The target was a PABC domain-containing protein, with this sequence: GRTVGGMVPAPVIEPAVHIKGQEPLTPSMLAAAPLLEQKQLLGERLYPLIQALHPNLAGKITGMLLEIDNSELLHMLESPESLHAKVEEAVAVLQAHQAKETSPKK

The starting binder was a nanobody, numbered sequentially along its chain: QVQLVESGGGLVQAGGSLRLSCAASGFSIDIYGVHWYRQAPGKEREWVAAISYNGGKTHYADSVKGRFTISRDNAKNTVYLQMNSLKPEDTAVYYCNVTEWGGPLGLVPYWGQGTQVTVSA

Structure prediction before any mutation:
């Protein structure tokens, strides 16, 4: 239960930012890996958070966001507000893209 | 079929310029970041440059910063690498790369076949 007497801090266990059971990423862990492996490590942590927000678009959104600088991505993993803002930007772009992909013969 | 095709490589004297192209077919690149890598004989493939899906952010390896410029033309489904002030150490096969996140499959990279750049002294 989440009910406590008196002052209650903001809910702590929102999975949109941090997935339990995964090792937190550090800049040094990323620097030790080749670029594609850096993207894989970040994507593994971002994808479930994005999937919770947009189940059907999560793969595409994750791919789009992986182009952001690592320091900003690491911040987004710790900040739901930052993550949600970037996800909504990506959704708008992706929806316009998908409308083009489903258009009649060009 | 999803395909990336690099072109524009060739033989050039040191100090010269080349413009590489990476043309995509079978999909639209307008939601994908595009990266350039290069591989010299006997060396590991190394990252060179990246451009975000909308062109808003570009990144470069230190060895090429100030000399190379990555750009994109989403209407032509093509990304470019303008290479100026070329040096013999830039000699390599250049590859473009698009990577998507395939859900439970994780990272799914797509590579072109490469284009040879040779810079003579």
């Amino acid at each position: 239960g989440r009910t406590v007497g008196g002052m209650v801090p903001a809910p702590v266990i929102e999975p949109a930012v941090h997935i339990k059971g995964q090792e937190p990423l550090t800049p040094s862990m990323l620097a030790a890996a080749p670029l594609l492996e850096q993207k894989q490590l970040l994507g593994e942590r971002l994808y479930p958070l994005i999937q919770a927000l947009h189940p059907n678009l999560a793969g595409k959104i994750t791919g789009m966001l992986l182009e952001i600088d690592n320091s900003e991505l690491l911040h987004m993993l710790e900040s739901p507000e930052s993550l949600h803002a970037k996800v909504e930007e990506a959704v708008a772009v992706l929806q316009a893209h998908q409308a083009k992909e489903t258009s009649p013969k060009k | 079929q999803v395909q990336l095709v690099e072109s524009g490589g060739g033989l050039v004297q040191a100090g010269g310029s080349l413009r590489l192209s990476c043309a995509a077919s079978g999909f639209s690149i307008d939601i994908y970041g595009v990266h350039w890598y290069r591989q010299a004989p006997g060396k590991e493939r190394e990252w060179v440059a990246a451009i975000s899906y909308n062109g808003g952010k570009t990144h470069y390896a230190d060895s090429v910063k100030g000399r190379f410029t990555i750009s994109r033309d989403n209407a032509k489904n093509t990304v470019y690498l303008q290479m100026n002030s070329l040096k013999p150490e830039d000699t390599a096969v250049y590859y473009c790369n698009v990577t998507e996140w395939g859900g439970p499959l994780g990272l799914v990279p797509y590579w072109g076949q490469g284009t040879q750049v040779t810079v003579s002294a």

Every structure and outcome here came from a computer prediction, and none was measured at the bench.

We begin with Thr99→Ile in the binder's CDR3, and computed binding went up. Threonine had made no lasting contact, whereas isoleucine lay against the target's Lys39. Lysine has a long hydrocarbon stem beneath its charge, which probably suited a nonpolar neighbor. This mutant became the best design so far.

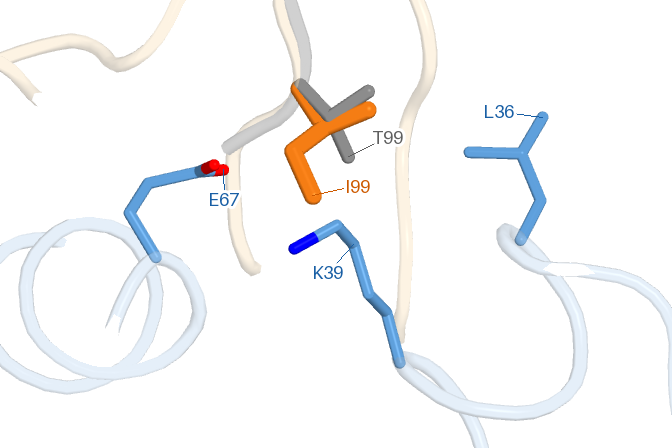
Thr99→Ile near target Leu36, Lys39 and Glu67, with the old binder laid onto the new pose, the old side chain gray, the new one orange and target residues blue. Here and below, any dashes link polar atoms that lie close in one sampled model; only those that persist from model to model count as bonds in the text.

With Gly33→Ala + Pro104→Met + Leu107→Asp, spanning CDR1 and CDR3, computed binding went down sharply. The binder's Gly33 and Pro104 had only grazed target Glu67 and Tyr47, respectively, but Leu107 had nestled against target Leu36, Lys39 and Gln40, with a backbone hydrogen bond to Gln40. The mutant could not be placed reliably. Burying a charge where leucine had been is a plausible cause, although the three replacements cannot be separated.

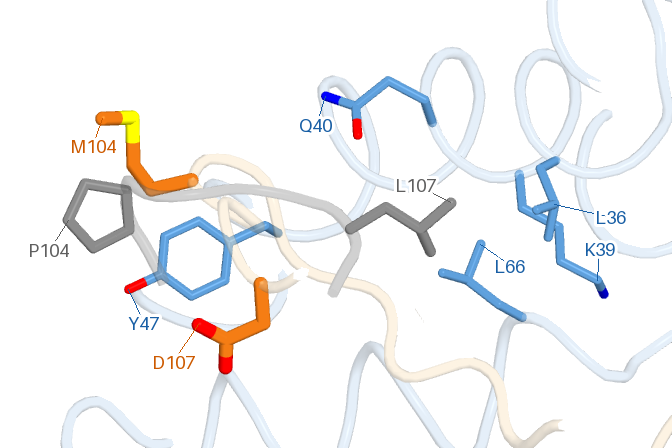
Leu107→Asp and Pro104→Met, laid onto the earlier design's pose, with target Leu36, Lys39, Gln40, Tyr47 and Leu66.

Leu107→Tyr, on its own, was predicted to impair binding. Tyrosine kept the backbone bond to target Gln40 and the contact with Lys39, but leaned on Leu66 in place of Leu36 and Gln40. The binder's Ile99 also lost target Lys39, and its framework Trp111 lost target Leu36, suggesting that the larger ring disturbed its neighbors.

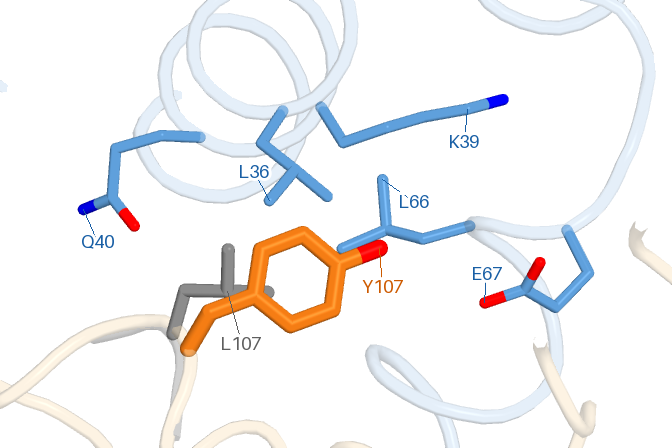
Leu107→Tyr among target Leu36, Lys39, Gln40, Leu66 and Glu67.

In CDR1, Phe27→Trp left computed binding about the same. Either ring merely brushed target Glu101, so the extra aromatic surface apparently had little to engage. The binder's Leu107 lost its packing with target Gln40 at no evident cost. Phe27 stayed.

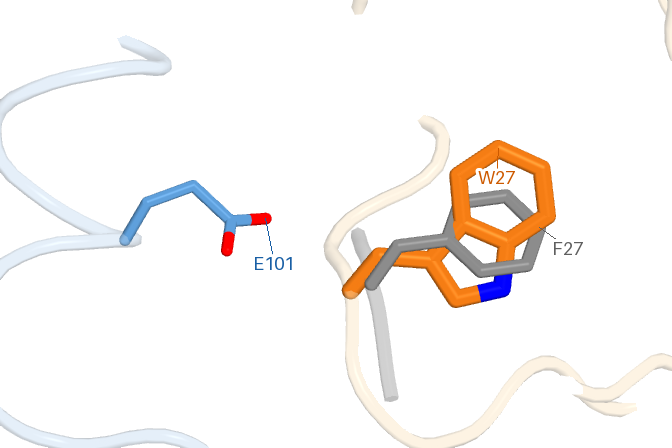
Phe27→Trp beside target Glu101.

The Leu107→Phe mutant was far inferior by the score. Locally, you might have liked it: phenylalanine retained leucine's contacts and added target Leu66. Elsewhere, however, the hydrogen bonds from binder His35 to target Glu67 and from binder His59 to target Asp69 disappeared, as did Ile99's contact with target Lys39. Making room for the ring may have strained the wider interface.

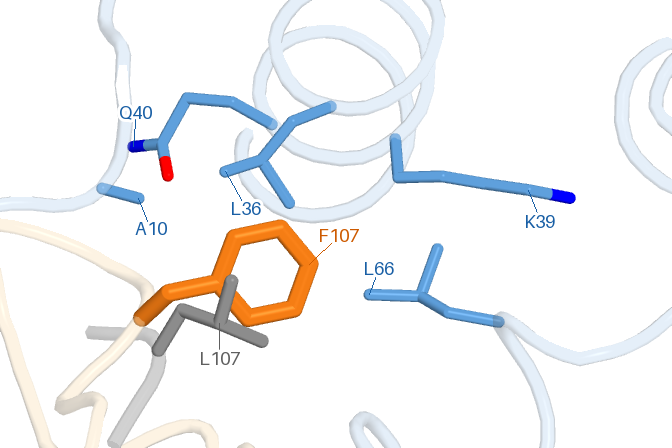
Leu107→Phe with target Leu36, Lys39, Gln40 and Leu66.

Together, Ser28→Tyr + Gly106→Arg + Leu107→Met were expected to hurt. In CDR1, tyrosine exchanged Ser28's backbone hydrogen bond to target Glu101 for packing against target Lys100, Glu101 and Lys106. In CDR3, arginine skimmed target Gln40 as glycine had, and methionine preserved leucine's contacts. The binder's Leu105 gained a backbone bond to target Gln40, while Trp111 lost target Leu36. These mixed changes do not explain the decline or single out a cause.

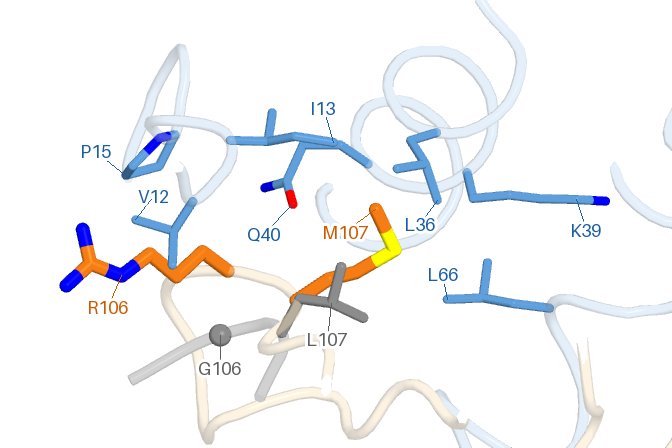
Leu107→Met and Gly106→Arg, with target residues including Leu36, Lys39, Gln40 and Leu66.

Computed binding fell steeply with Gly103→His in CDR3. Glycine had sat at the edge of target Tyr47, and histidine found no stable partner. The binder's Trp111 lost target Leu36, although Ile31 gained target Val93 and His59 bonded to the backbone of target Glu67. The contacts leave so large a fall unexplained.

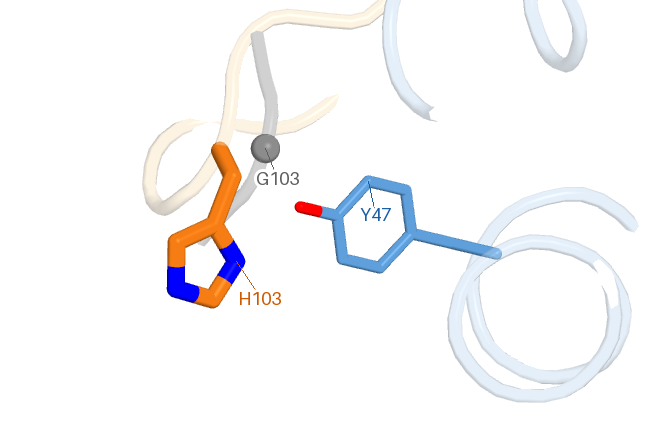
Gly103→His near target Tyr47.

At the same position, Gly103→Arg was predicted to impair binding greatly. Arginine did rest against target Tyr47, but the binder's Ile99 and Trp111 lost target Lys39 and Leu36, respectively. Since both replacements fared poorly, with or without a new contact, the loop may have depended on a backbone shape that glycine adopts most easily.

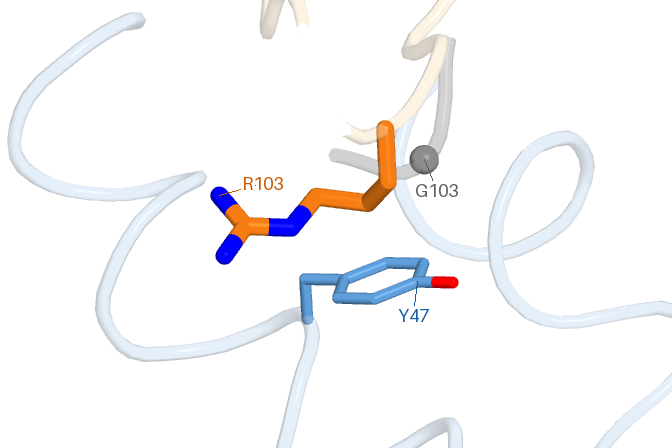
Gly103→Arg near target Tyr47.

The combination Ser28→Gly + Ile31→Leu + Gly106→Pro was much inferior by the score, and it yielded no trustworthy arrangement of the complex. Beforehand, Ser28 had made its backbone bond to target Glu101, Ile31 in CDR1 had fitted against target Met64, Leu94 and His97, and Gly106 had lightly touched target Gln40. Glycine loosens a backbone and proline restricts it, so either loop might have changed shape.

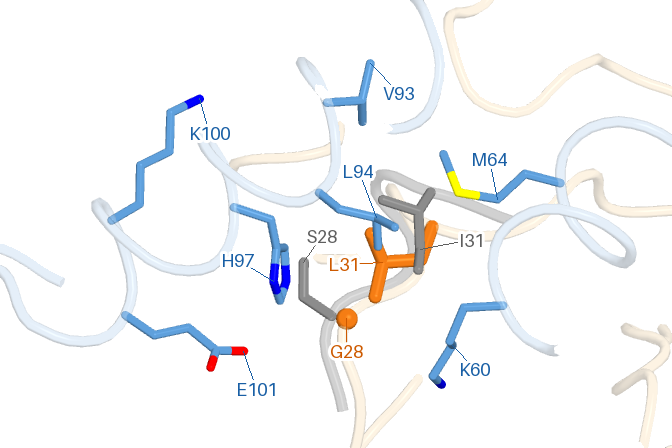
Ile31→Leu and Ser28→Gly, with target residues including Met64, Leu94, His97 and Glu101.

Gly106→Leu alone sent computed binding far down. Where glycine had grazed target Gln40, leucine made only glancing contacts with Leu36, Lys39, Gln40 and Leu66. The binder moved, its Leu107 leaving target Leu36 and Lys39 and its His59 losing the bond to target Asp69. This turn of CDR3 probably favored glycine's small size or flexibility.

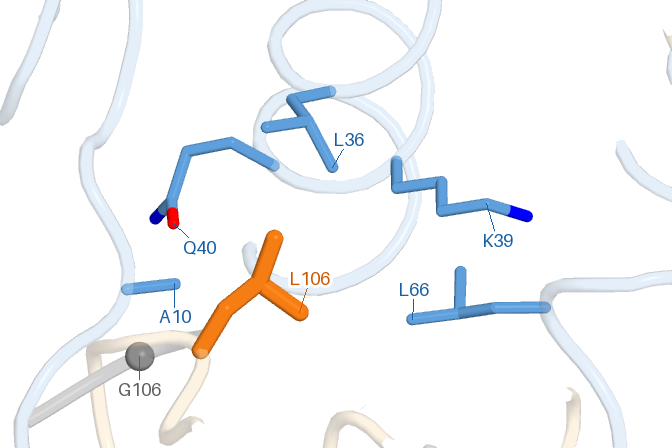
Gly106→Leu with target Leu36, Lys39, Gln40 and Leu66.

A charge reversal in the binder's CDR3, Glu100→Lys, was expected to hurt badly. Glutamate had formed a salt bridge with target Lys60, and the new lysine held on to nothing. The binder's Tyr32 also lost its hydrogen bond to that target residue, while Ile99 traded target Lys39 for Leu36. The likely reading is that a positive side chain could not serve a site that was already positive.

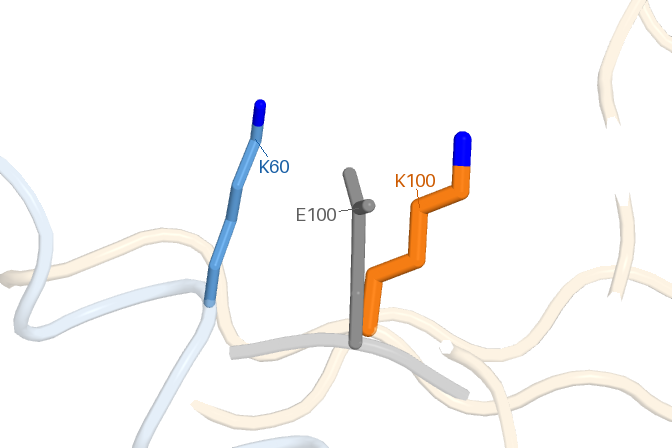
Glu100→Lys beside target Lys60.

Back in CDR1, Ser28→Ile was predicted to improve binding. Serine's backbone bond to target Glu101 gave way to packing along target His97, Lys100 and Glu101, though the binder's Tyr53 lost target Met64. Those helical residues are polar, but their ring face and carbon stems probably offered isoleucine a useful surface. The best design so far now carried Ile28 and Ile99.

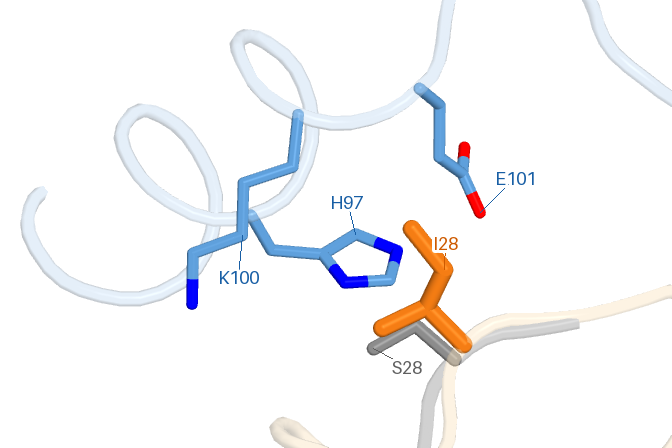
Ser28→Ile alongside target His97, Lys100 and Glu101.

On that background, Ile31→Leu lowered computed binding. Leucine still met target Leu94 and His97 but no longer reached Met64. Nearby, the binder's Ile28 lost target Lys100, and Asp30 lost its hydrogen bond to target His97. Leucine and isoleucine have the same atoms, so the position of the branch seems to have mattered.

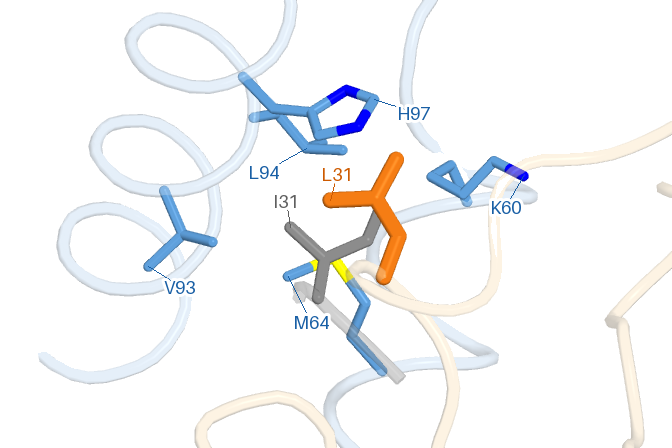
Ile31→Leu among target Lys60, Met64, Val93, Leu94 and His97.

Leu107→Phe, now in the presence of Ile28, was again far inferior by the score. The ring met target Leu36, Lys39, Gln40 and Leu66, but this time the backbone bond to Gln40 was absent and the binder changed position. Its His59 lost target Asp69 and its Ile99 lost a contact with target Leu66, although Tyr53 regained target Met64. Once more, a ring appeared to fit here only at the expense of other contacts.

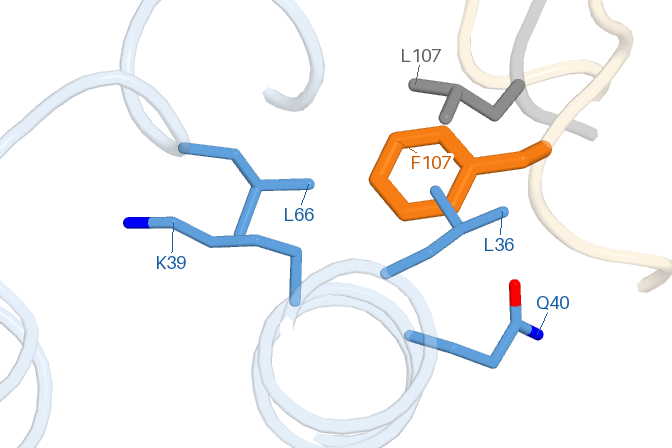
Leu107→Phe near target Leu36, Lys39, Gln40 and Leu66.

Removing a hydroxyl from CDR1, through Tyr32→Phe, was expected to hurt. Tyrosine had hydrogen-bonded to target Lys60, whereas phenylalanine made no persistent contact, and the salt bridge from binder Glu100 vanished too. Recall that replacing Glu100 had cost Tyr32 its bond. The two binder residues appeared to hold this lysine cooperatively.

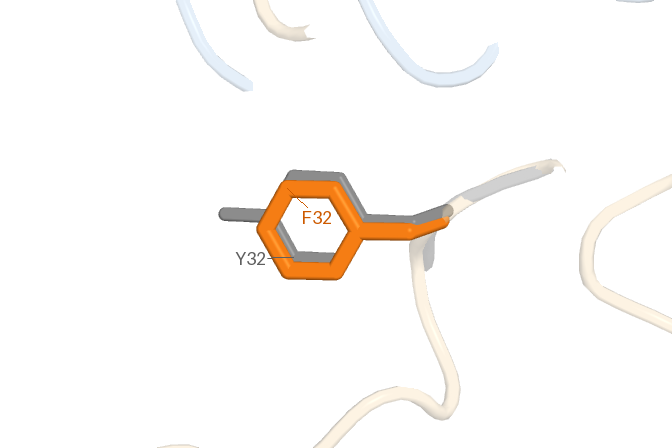
Tyr32→Phe, with the old binder laid onto the new pose and no target residue close enough to draw.

Next door, Gly33→Val brought a large drop in computed binding. Glycine had just reached target Glu67; valine brushed target Gly63, Met64, Leu66 and Glu67 without settling against them. The binder was displaced, losing the bonds from His35 and His59 to target Glu67 and Asp69, and Leu107's contact with target Lys39, while Tyr53 recovered target Met64. Valine probably acted as a wedge against the helix.

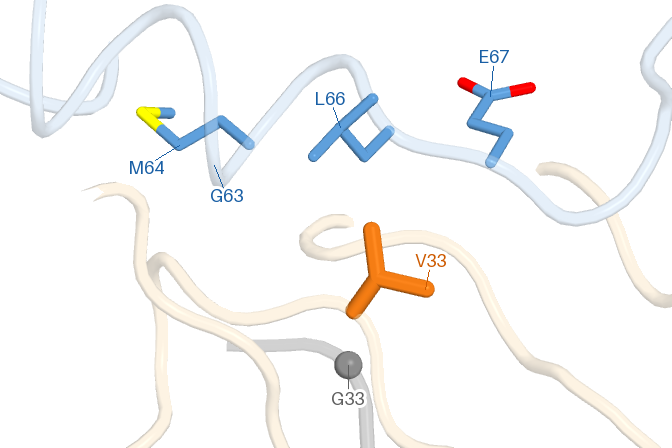
Gly33→Val facing target Gly63, Met64, Leu66 and Glu67.

The CDR3 mutant Asn97→Tyr + Gly106→Val + Leu107→Gly was predicted to impair binding severely. The binder's Asn97 and Gly106 had been marginal contacts of target Leu36 and Gln40, while Leu107 had been well seated; none of the new residues engaged the target consistently. The pose changed, and binder His59, Ile99 and Trp101 lost target Asp69, Leu66 and Gln40, respectively, although Tyr53 regained target Met64. Removing leucine and crowding position 106 could both have contributed.

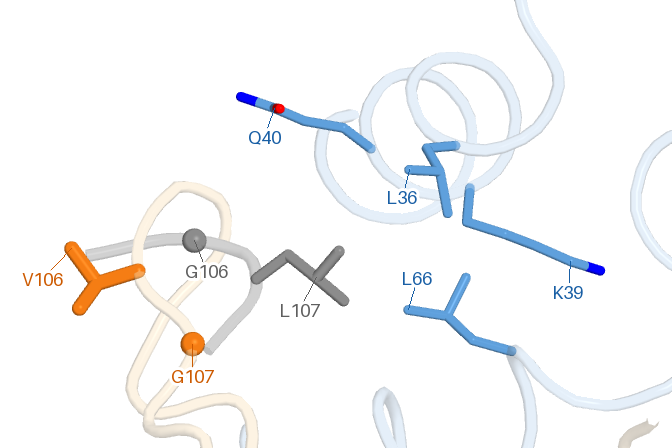
Leu107→Gly and Gly106→Val with target Leu36, Lys39, Gln40 and Leu66.

With Trp101→Pro, also in CDR3, computed binding plunged. Tryptophan had lain among the target's helical residues Gln40, Gly43, Glu44, Tyr47, Gly59, Thr62 and Leu66, where the glycines presumably left a hollow for its broad ring. No dependable pose emerged for the mutant. Proline could hardly fill that space and may also have bent the loop.

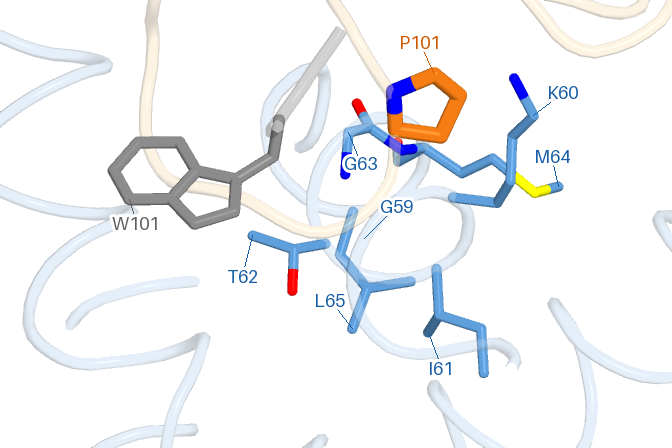
Trp101→Pro, laid onto the earlier design's pose, with target residues Gly59 through Leu65.

The mutant Tyr53→Trp + Asn54→Phe + Leu105→Ser was superior by the score and was kept. In CDR2, Tyr53 had rested on target Val93; tryptophan retained that contact, added Met64 and Glu67, and hydrogen-bonded to the Met64 backbone. Phe54 reached target Glu67 and Ile68, where asparagine had found no regular partner. Position 105 in CDR3 had no lasting contact before or after, and the binder's Ile31 lost target Leu94. The broader aromatic surface is a plausible explanation, but none of these replacements was tested alone.

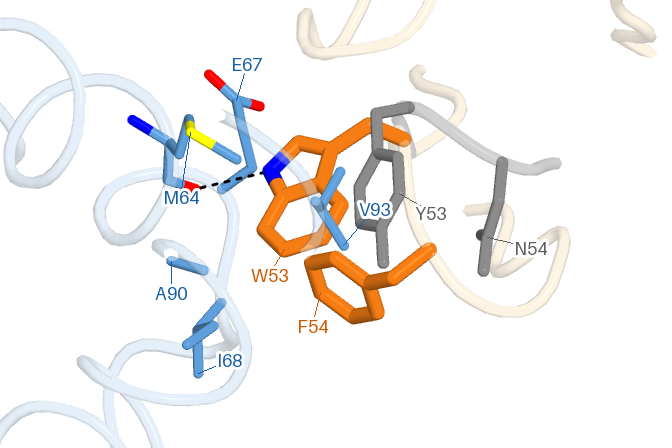
Tyr53→Trp and Asn54→Phe with target Met64, Glu67, Ile68, Ala90 and Val93.

That made the overall best design Ser28→Ile + Tyr53→Trp + Asn54→Phe + Thr99→Ile + Leu105→Ser. Its computed binding was far above that of the starting nanobody, and its interface was predicted with confidence.

Its sequence was: QVQLVESGGGLVQAGGSLRLSCAASGFIIDIYGVHWYRQAPGKEREWVAAISWFGGKTHYADSVKGRFTISRDNAKNTVYLQMNSLKPEDTAVYYCNVIEWGGPSGLVPYWGQGTQVTVSA

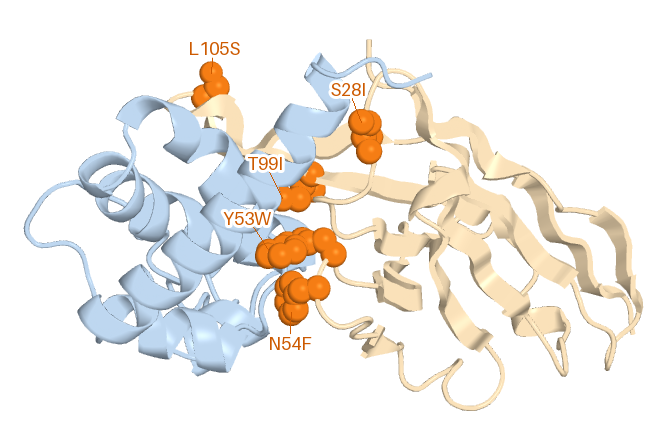
The whole final complex, with the target pale blue, the binder pale orange and the side chains that differ from the start as orange spheres.

So what did this target want from a binder? In CDR3, the predictions favored a broad aromatic ring, Trp101, between the target's helices, and the aliphatic Leu107 against target Leu36 and Lys39, with its backbone bonded to Gln40. They favored both the acid of Glu100 and the hydroxyl of Tyr32 as partners for target Lys60. The target's acidic Glu67 was met by binder His35, and its Asp69 by binder His59 and Lys57; the His59 bond was missing in several of the poorest mutants. Binder Asp30 engaged target His97 and Lys100, while framework Trp47 and Trp111 covered target Leu35 and Leu36.

Around that core, the predictions favored added nonpolar surface: isoleucine at binder position 28 along target His97, Lys100 and Glu101, and isoleucine at 99, which ended up against target Leu66. They also favored Trp53 and Phe54, as a package with Ser105, and preferred isoleucine to leucine at 31.

They disfavored proline at binder position 101, a positive charge at 100, loss of the hydroxyl at 32, aromatic rings at 107, and bulky replacements for Gly33, Gly103 and Gly106. Those glycines made little contact and might have looked like room to grow, yet predicted binding was best when they were left in place.